# Substitutions in a nanobody against a winged helix-turn-helix regulator

The target is a winged helix-turn-helix transcriptional regulator from Bacillota, or possibly one domain of it. The binder is a nanobody.

Target sequence: MNTEEAQCPIETTLRMINGKWKLRIIKELLHSNIRFGQILKNIPDISPKVLSQQLKEMEEDGIIERIVISEMPPNVEYVLTDMGESLLNVFKEIKRWGMFNLLNYEKKSVKCLQCRQCQDTKYNC

Starting nanobody: QVQLQESGGGLVQAGGSLRLSCAVSGITVSLANMYWYRQAPGKQRELVAIITPLLKLVYADSAKGRFTISRDNTKNTVYLQMDNLKPEDTAVYYCNAKRGGVSYWGQGTQVTVSS

Folding the sequences together gives this model.
Amino acid sequence: MNTEEAQCPIETTLRMINGKWKLRIIKELLHSNIRFGQILKNIPDISPKVLSQQLKEMEEDGIIERIVISEMPPNVEYVLTDMGESLLNVFKEIKRWGMFNLLNYEKKSVKCLQCRQCQDTKYNC
Amino acid sequence: QVQLQESGGGLVQAGGSLRLSCAVSGITVSLANMYWYRQAPGKQRELVAIITPLLKLVYADSAKGRFTISRDNTKNTVYLQMDNLKPEDTAVYYCNAKRGGVSYWGQGTQVTVSS
């Protein structure tokens, strides 16, 4: 929760999701990949140190939750929070804006983010 | 006022089945991450299952293949179907909801599995 007075909610939201990695991590968590090692495999250009820091920041911001699946053997997975999942609607509008206003996306089908329910015709993804 | 009420616990023989229910008021279950946890005597509370608003399902290793979490949005209720129960599943089972960074807990329901 933002406790600072007068901060713009757009600026606060953008700060939570900015940078090279967080959108890509959210995309992985929407699809199915929830272990640290699986995220590393699917984002091969991120280092383990950077991924660990990104996940920590996202957890502190309330976008993801770290879940202990088992302790022996240790197995930890990450899940989007309700706040994190709701960001999908924000990203859909950002994608729409980019497709209409940026020359590189004219006349192209772009696969940026997909939730599992986007393959179901009853959801407006 | 958010309230979570578990039911469906009881005594069952090993190999049997139970379905736990978590009736929720004050929040909409389809807009929250919903959890089942359990706590055996002398042990830490541990995750059993998660269902998210977008229907992502997560299971603890001890629950995979035997337990199924589900949600009925019309009844605002979350379920845990527990099959092939073992004495090791004996615990108090708790429903938990997380929405907007706030966590809400039920009072728990006892499940006892006799050998």
């Amino acid at each position: 929760m933002n406790t600072e007075e007068a901060q713009c909610p757009i600026e606060t939201t953008l700060r939570m999701i900015n940078g090279k990695w967080k959108l890509r991590i959210i995309k992985e968590l929407l699809h199915s990949n929830i272990r640290f090692g699986q995220i590393l495999k699917n984002i091969p250009d991120i280092s383990p140190k950077v991924l660990s820091q990104q996940l920590k920041e996202m957890e502190e911001d309330g976008i993801i939750e770290r879940i202990v699946i088992s302790e022996m053997p240790p197995n930890v997975e990450y899940v989007l929070t309700d706040m994190g999942e709701s960001l999908l609607n924000v990203f859909k509008e950002i994608k729409r804006w980019g497709m209409f206003n940026l020359l590189n996306y004219e006349k192209k089908s772009v696969k940026c983010l997909q939730c599992r329910q986007c393959q179901d015709t009853k959801y407006n993804c | 006022q958010v309230q979570l009420q578990e039911s469906g616990g009881g005594l069952v023989q090993a190999g049997g089945s139970l379905r736990l229910s978590c009736a929720v008021s004050g929040i909409t279950v389809s807009l929250a991450n919903m959890y089942w946890y359990r706590q055996a005597p002398g042990k830490q509370r541990e995750l059993v299952a998660i269902i998210t608003p977008l229907l992502k399902l997560v299971y603890a290793d001890s629950a995979k293949g035997r337990f199924t979490i589900s949600r009925d949005n019309t009844k605002n209720t979350v379920y845990l179907q527990m099959d092939n129960l073992k004495p090791e599943d004996t615990a108090v089972y708790y429903c938990n909801a997380k929405r907007g960074g706030v966590s809400y807990w039920g009072q728990g329901t006892q499940v006892t599995v006799s050998s």

The site spans the target's helices (including Leu29, Asp82 and Glu85), strands (including Glu65, Ile67 and Val79) and loops (Ser32, Asn33 and Thr81). Numbering is sequential along each chain, not by an antibody scheme. Every structure and effect on binding here is computed rather than measured.

## Step 1: P53K

Does P53K reduce the binder's affinity for the target?

Result: Yes, predicted affinity falls sharply. Pro53 in CDR2 grazes the target's Asp82 and Glu85. Lysine might seem to suit these acids, but the variant finds no reliable placement, perhaps because the loop needs proline's rigidity.

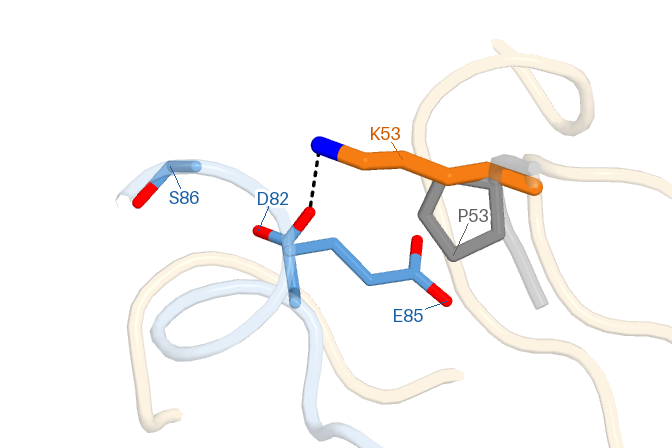
P53K beside the target's Asp82 and Glu85, with the old side chain gray, the new one orange and target residues blue. Throughout, dashed lines are the polar contacts of just the one model drawn; only those that persist from model to model count as bonds in the text.

## Step 2: V58I

Does the V58I variant outperform the best design so far?

Result: No, it is predicted to bind far less well. Val58 in CDR2 lightly touches the target's Ile69, Glu77 and Val79. One extra carbon leaves the complex uncertain, suggesting little spare room.

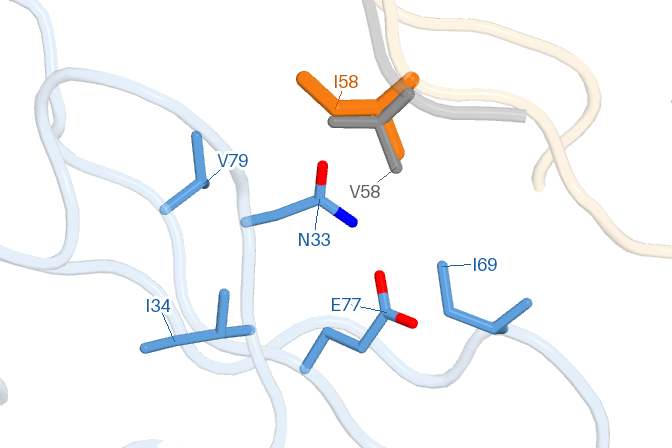
V58I with the target's Ile69, Glu77 and Val79.

## Step 3: K98D

How would K98D change the interaction with the target?

Result: It would greatly weaken predicted binding. Lys98 in CDR3 forms a salt bridge with the target's Glu65. Aspartate reverses the charge, and repulsion may be why no dependable binding mode emerges.

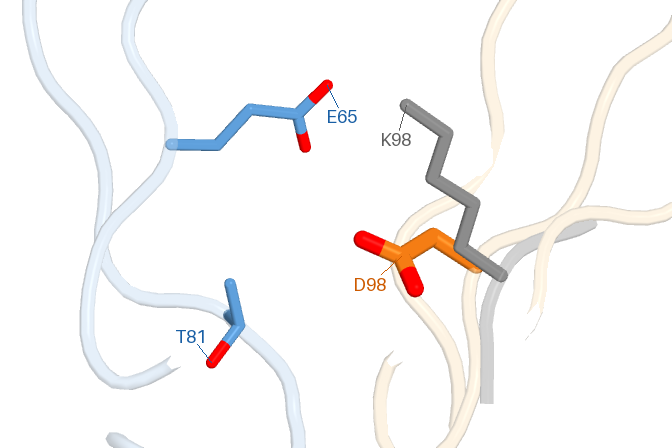
K98D with the target's Glu65 and Thr81.

## Step 4: I50M + G100D

Does I50M + G100D push affinity up or down?

Result: Down, in the prediction. In CDR2, Ile50 rests on the target's Ile67, whereas methionine lies against Val79. In CDR3, Asp100 keeps glycine's backbone hydrogen bond to the target's Asp82 but brings a like charge close. Either change could be responsible.

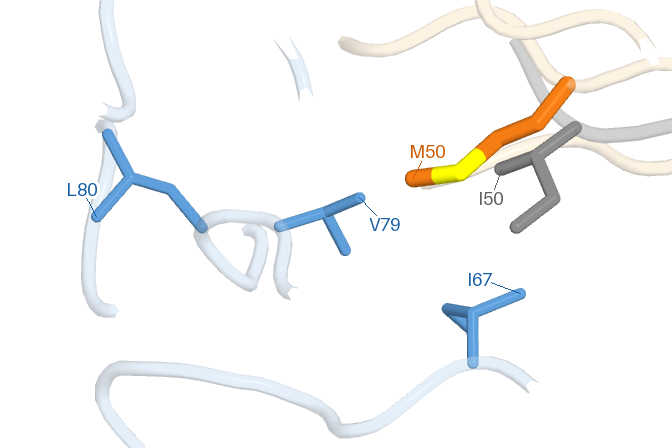
I50M with the target's Ile67, Val79 and Leu80.

## Step 5: V58R

How does V58R rate as a modification?

Result: Very harmful to predicted binding. A long, charged side chain replaces the valine near the target's Ile69 and Val79, and the nanobody cannot be placed with confidence. As with isoleucine, size may be the obstacle.

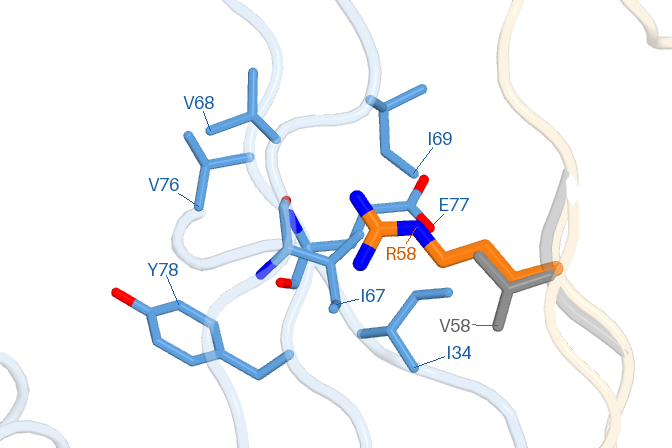
V58R laid onto the earlier design's pose, with the target's Ile67, Ile69 and Glu77.

## Step 6: V58I + R99A

Does V58I + R99A reduce affinity?

Result: Yes, predicted affinity drops steeply, and the docking is unclear. Alanine cannot make the salt bridge from CDR3's Arg99 to the target's Asp82. However, V58I alone already causes a large loss, so R99A's share is unknown.

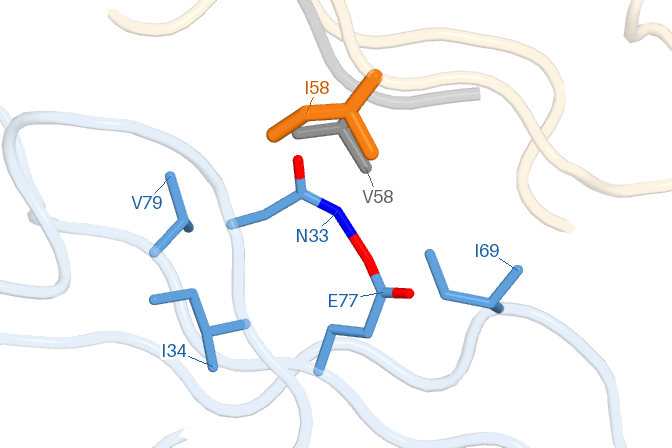
V58I with the target's Asn33, Ile69 and Val79.

## Step 7: L54W

Does the L54W variant outperform the best design so far?

Result: No, its computed binding is far poorer. Leu54 in CDR2 leans on the target's Glu85 and hydrogen-bonds to it through the backbone. Tryptophan yields no convincing complex, possibly because its bulk disrupts that close approach.

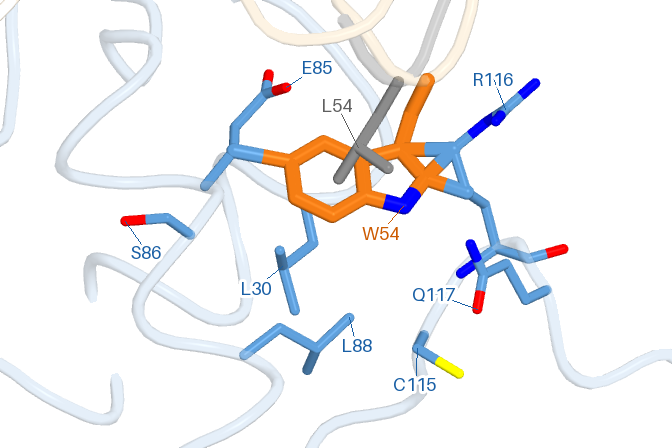
L54W with the target's Leu30, Glu85 and Leu88.

## Step 8: V29I + L55G

How would V29I + L55G change the interaction?

Result: It would strengthen predicted binding, and both substitutions carry forward. Position 29 in CDR1 makes no lasting target contact before or after. In CDR2, glycine gives up Leu55's faint touch on the target's Tyr123. Elsewhere, framework Asp61 now rests against the target's Ser70. The nanobody may sit slightly differently, but neither substitution can be credited alone.

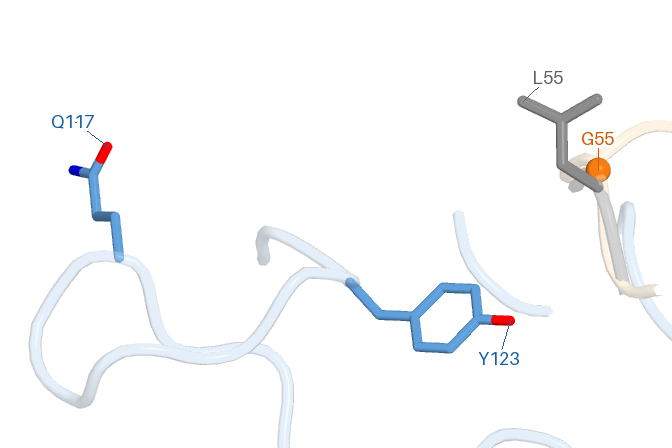
L55G with the target's Gln117 and Tyr123.

## Step 9: Y35K

Does Y35K push affinity up or down?

Result: Far down, by prediction. Tyr35 in CDR1 both lies against the target's Glu65 and hydrogen-bonds to it. Lysine offers an opposite charge yet gives no trustworthy pose, suggesting that the ring and hydroxyl matter more.

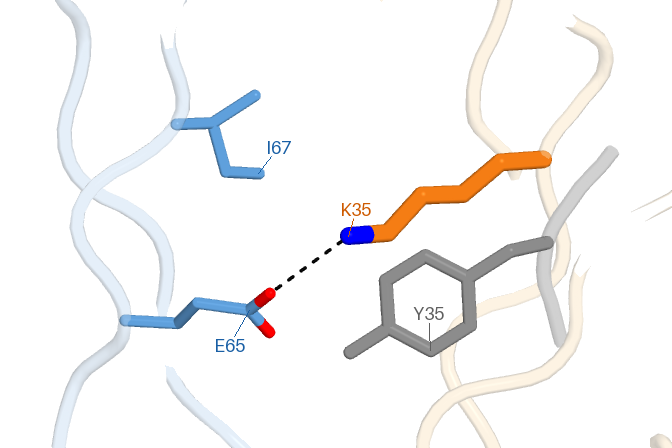
Y35K with the target's Glu65 and Ile67.

## Step 10: P53N

How does P53N rate as a modification?

Result: Strongly harmful to computed binding. Pro53 now sits against the target's Asp82. With asparagine the arrangement becomes uncertain, again consistent with a need for proline's compact, rigid ring.

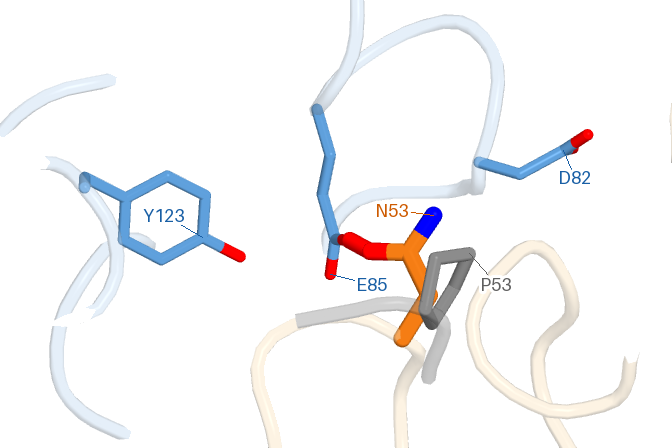
P53N with the target's Asp82 and Glu85.

## Step 11: L31E + Y35L

Does L31E + Y35L reduce affinity?

Result: Yes, predicted affinity falls greatly, with no settled binding mode. In CDR1, glutamate replaces a leucine that skims the target's acidic Asp82, while Leu35 cannot make tyrosine's hydrogen bond to the target's Glu65. Both are plausible costs, and they cannot be separated here.

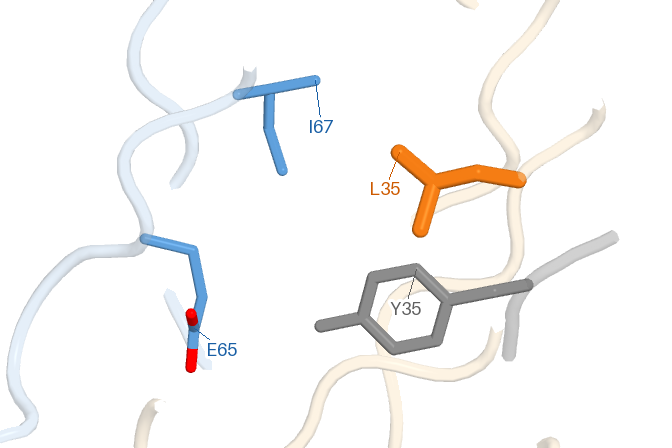
Y35L with the target's Glu65 and Ile67.

## Step 12: P53S

Does the P53S variant outperform the best design so far?

Result: No, it is predicted to bind less well. Serine trades proline's contact with the target's Asp82 for a hydrogen bond to Glu85. The binder's Thr52 loses its own bond to Glu85 and gains contact with Val79, while the binder's Asn33 loses its contact with Thr81 and its bond to Asp82's backbone. Proline seems to hold neighboring contacts in place.

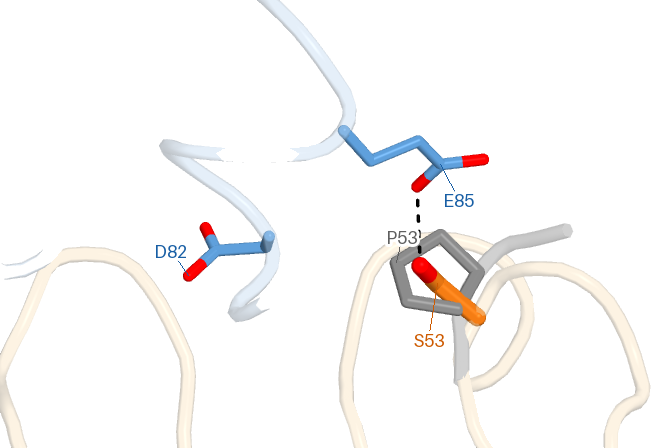
P53S with the target's Asp82 and Glu85.

## Step 13: R99G

How would R99G change the interaction?

Result: It would weaken predicted binding severely. Arg99 only brushes the target's Asp82 in the best design so far, yet glycine leaves the placement in doubt. So light a contact hardly explains this; lost charge or a looser CDR3 may contribute.

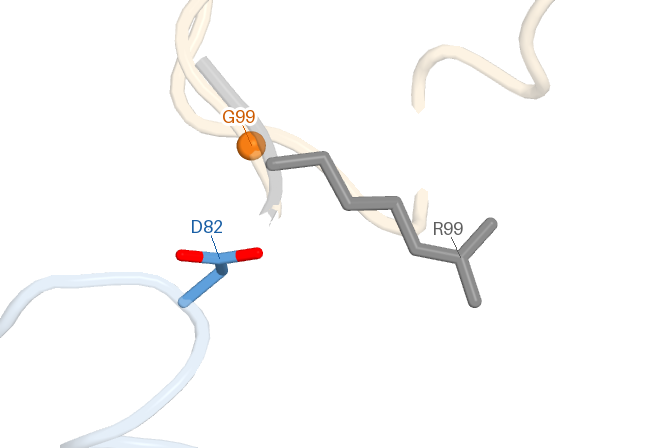
R99G with the target's Asp82.

## Step 14: K56T

Does K56T push affinity up or down?

Result: Sharply down, as modelled. Lys56 in CDR2 hydrogen-bonds to the backbone of the target's Leu29 and touches Ser32. Threonine rests on the target's His31 and Ser32, and the binder's Leu54 also meets His31, but the hydrogen bond is gone. Added packing apparently cannot replace lysine's long reach.

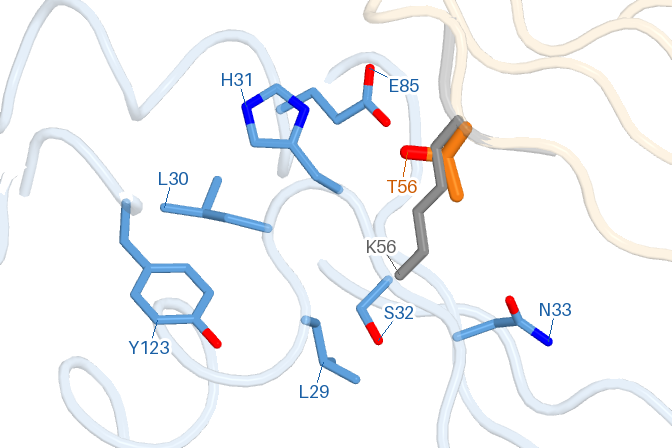
K56T with the target's Leu29, His31 and Ser32.

## Step 15: L57S

How does L57S rate as a modification?

Result: Highly harmful in the prediction, with no credible docking. Leu57 in CDR2 has no persistent target contact, so the contacts do not explain the loss. It may support the nanobody's own structure.

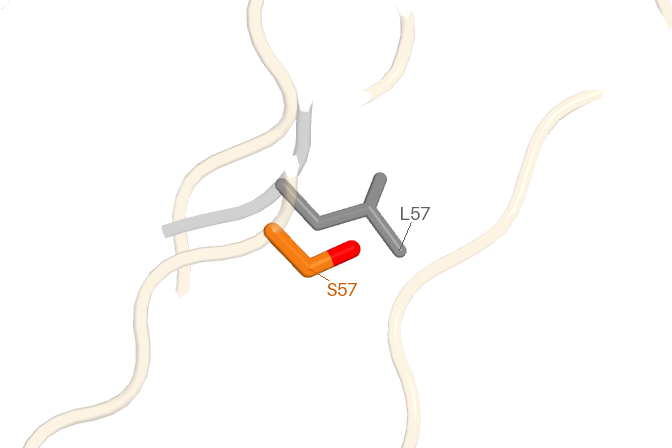
L57S, with no target residue close enough to be drawn.

## Step 16: G100L

Does G100L reduce affinity?

Result: No, predicted affinity rises, and G100L is kept. Leucine preserves the backbone hydrogen bond to the target's Asp82 and adds no new contact. The contacts leave the gain unexplained, though replacing glycine may steady CDR3.

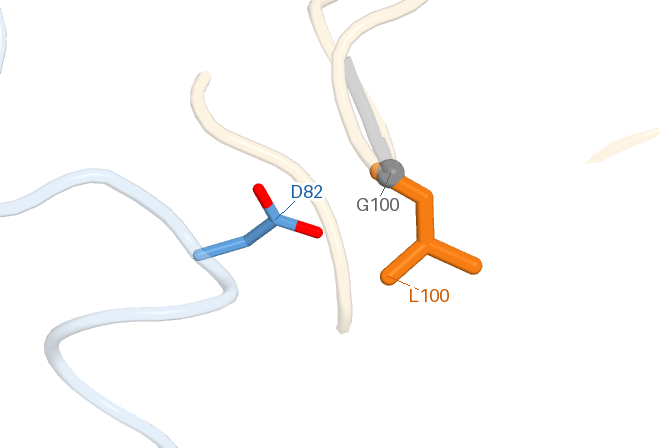
G100L with the target's Asp82.

## Step 17: N33M

Does the N33M variant outperform the best design so far?

Result: Yes, it is predicted to bind better, and N33M is kept. The binder's Asn33 in CDR1 hydrogen-bonds to the backbone of the target's Leu80 and Asp82 and touches Thr81. Methionine loses both bonds but lies against Thr81 and Asp82. Nonpolar packing appears to outweigh those bonds here.

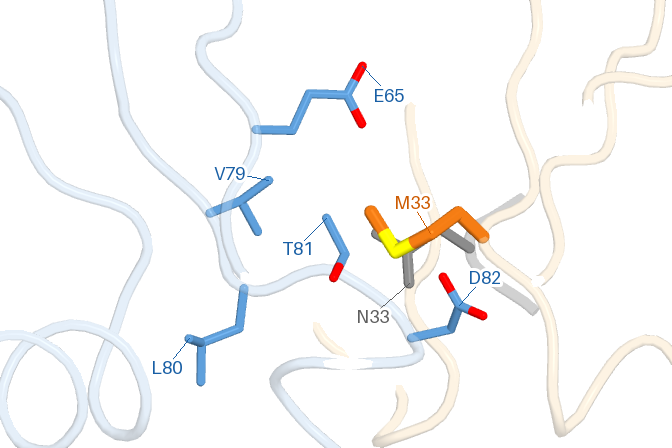
N33M with the target's Leu80, Thr81 and Asp82.

## The final design

The best design overall carries V29I + N33M + L55G + G100L. It is predicted to bind far better than the starting nanobody, with a confidently modelled interface.

Final sequence: QVQLQESGGGLVQAGGSLRLSCAVSGITISLAMMYWYRQAPGKQRELVAIITPLGKLVYADSAKGRFTISRDNTKNTVYLQMDNLKPEDTAVYYCNAKRLGVSYWGQGTQVTVSS

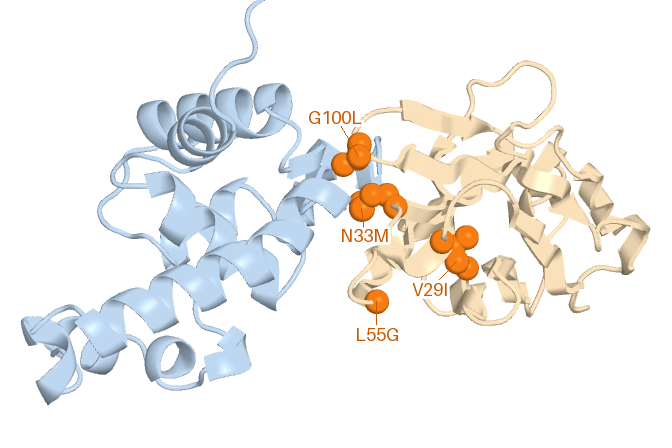
The final complex, with the target pale blue, the binder pale orange and side chains that differ from the start as orange spheres.

## What this target wants from a binder

The predictions favor a binder that engages three target acids. Glu65 takes a hydrogen bond from Tyr35 and a salt bridge from Lys98. Asp82 takes a salt bridge from Arg99, a backbone hydrogen bond from Leu100, and packing from Met33 and Pro53. Glu85 takes hydrogen bonds from Thr52 and the backbone of Leu54.

Around these, the predictions favor a long hydrogen-bond donor, Lys56, reaching the backbone of the target's Leu29 and Leu30. Nonpolar Ile50 and Val58 rest on the target's Ile67 and Asn33 respectively, and framework Asp61 hydrogen-bonds to the target's Ser70 and the backbone of Ile69.

On the binder, the predictions argue against extra bulk at 54 or 58, replacing Pro53, trimming Lys56, Leu57 or Arg99, and placing acids near the target's acids. Positive charge alone is not enough, since lysine at 35 or 53 sharply lowers predicted binding.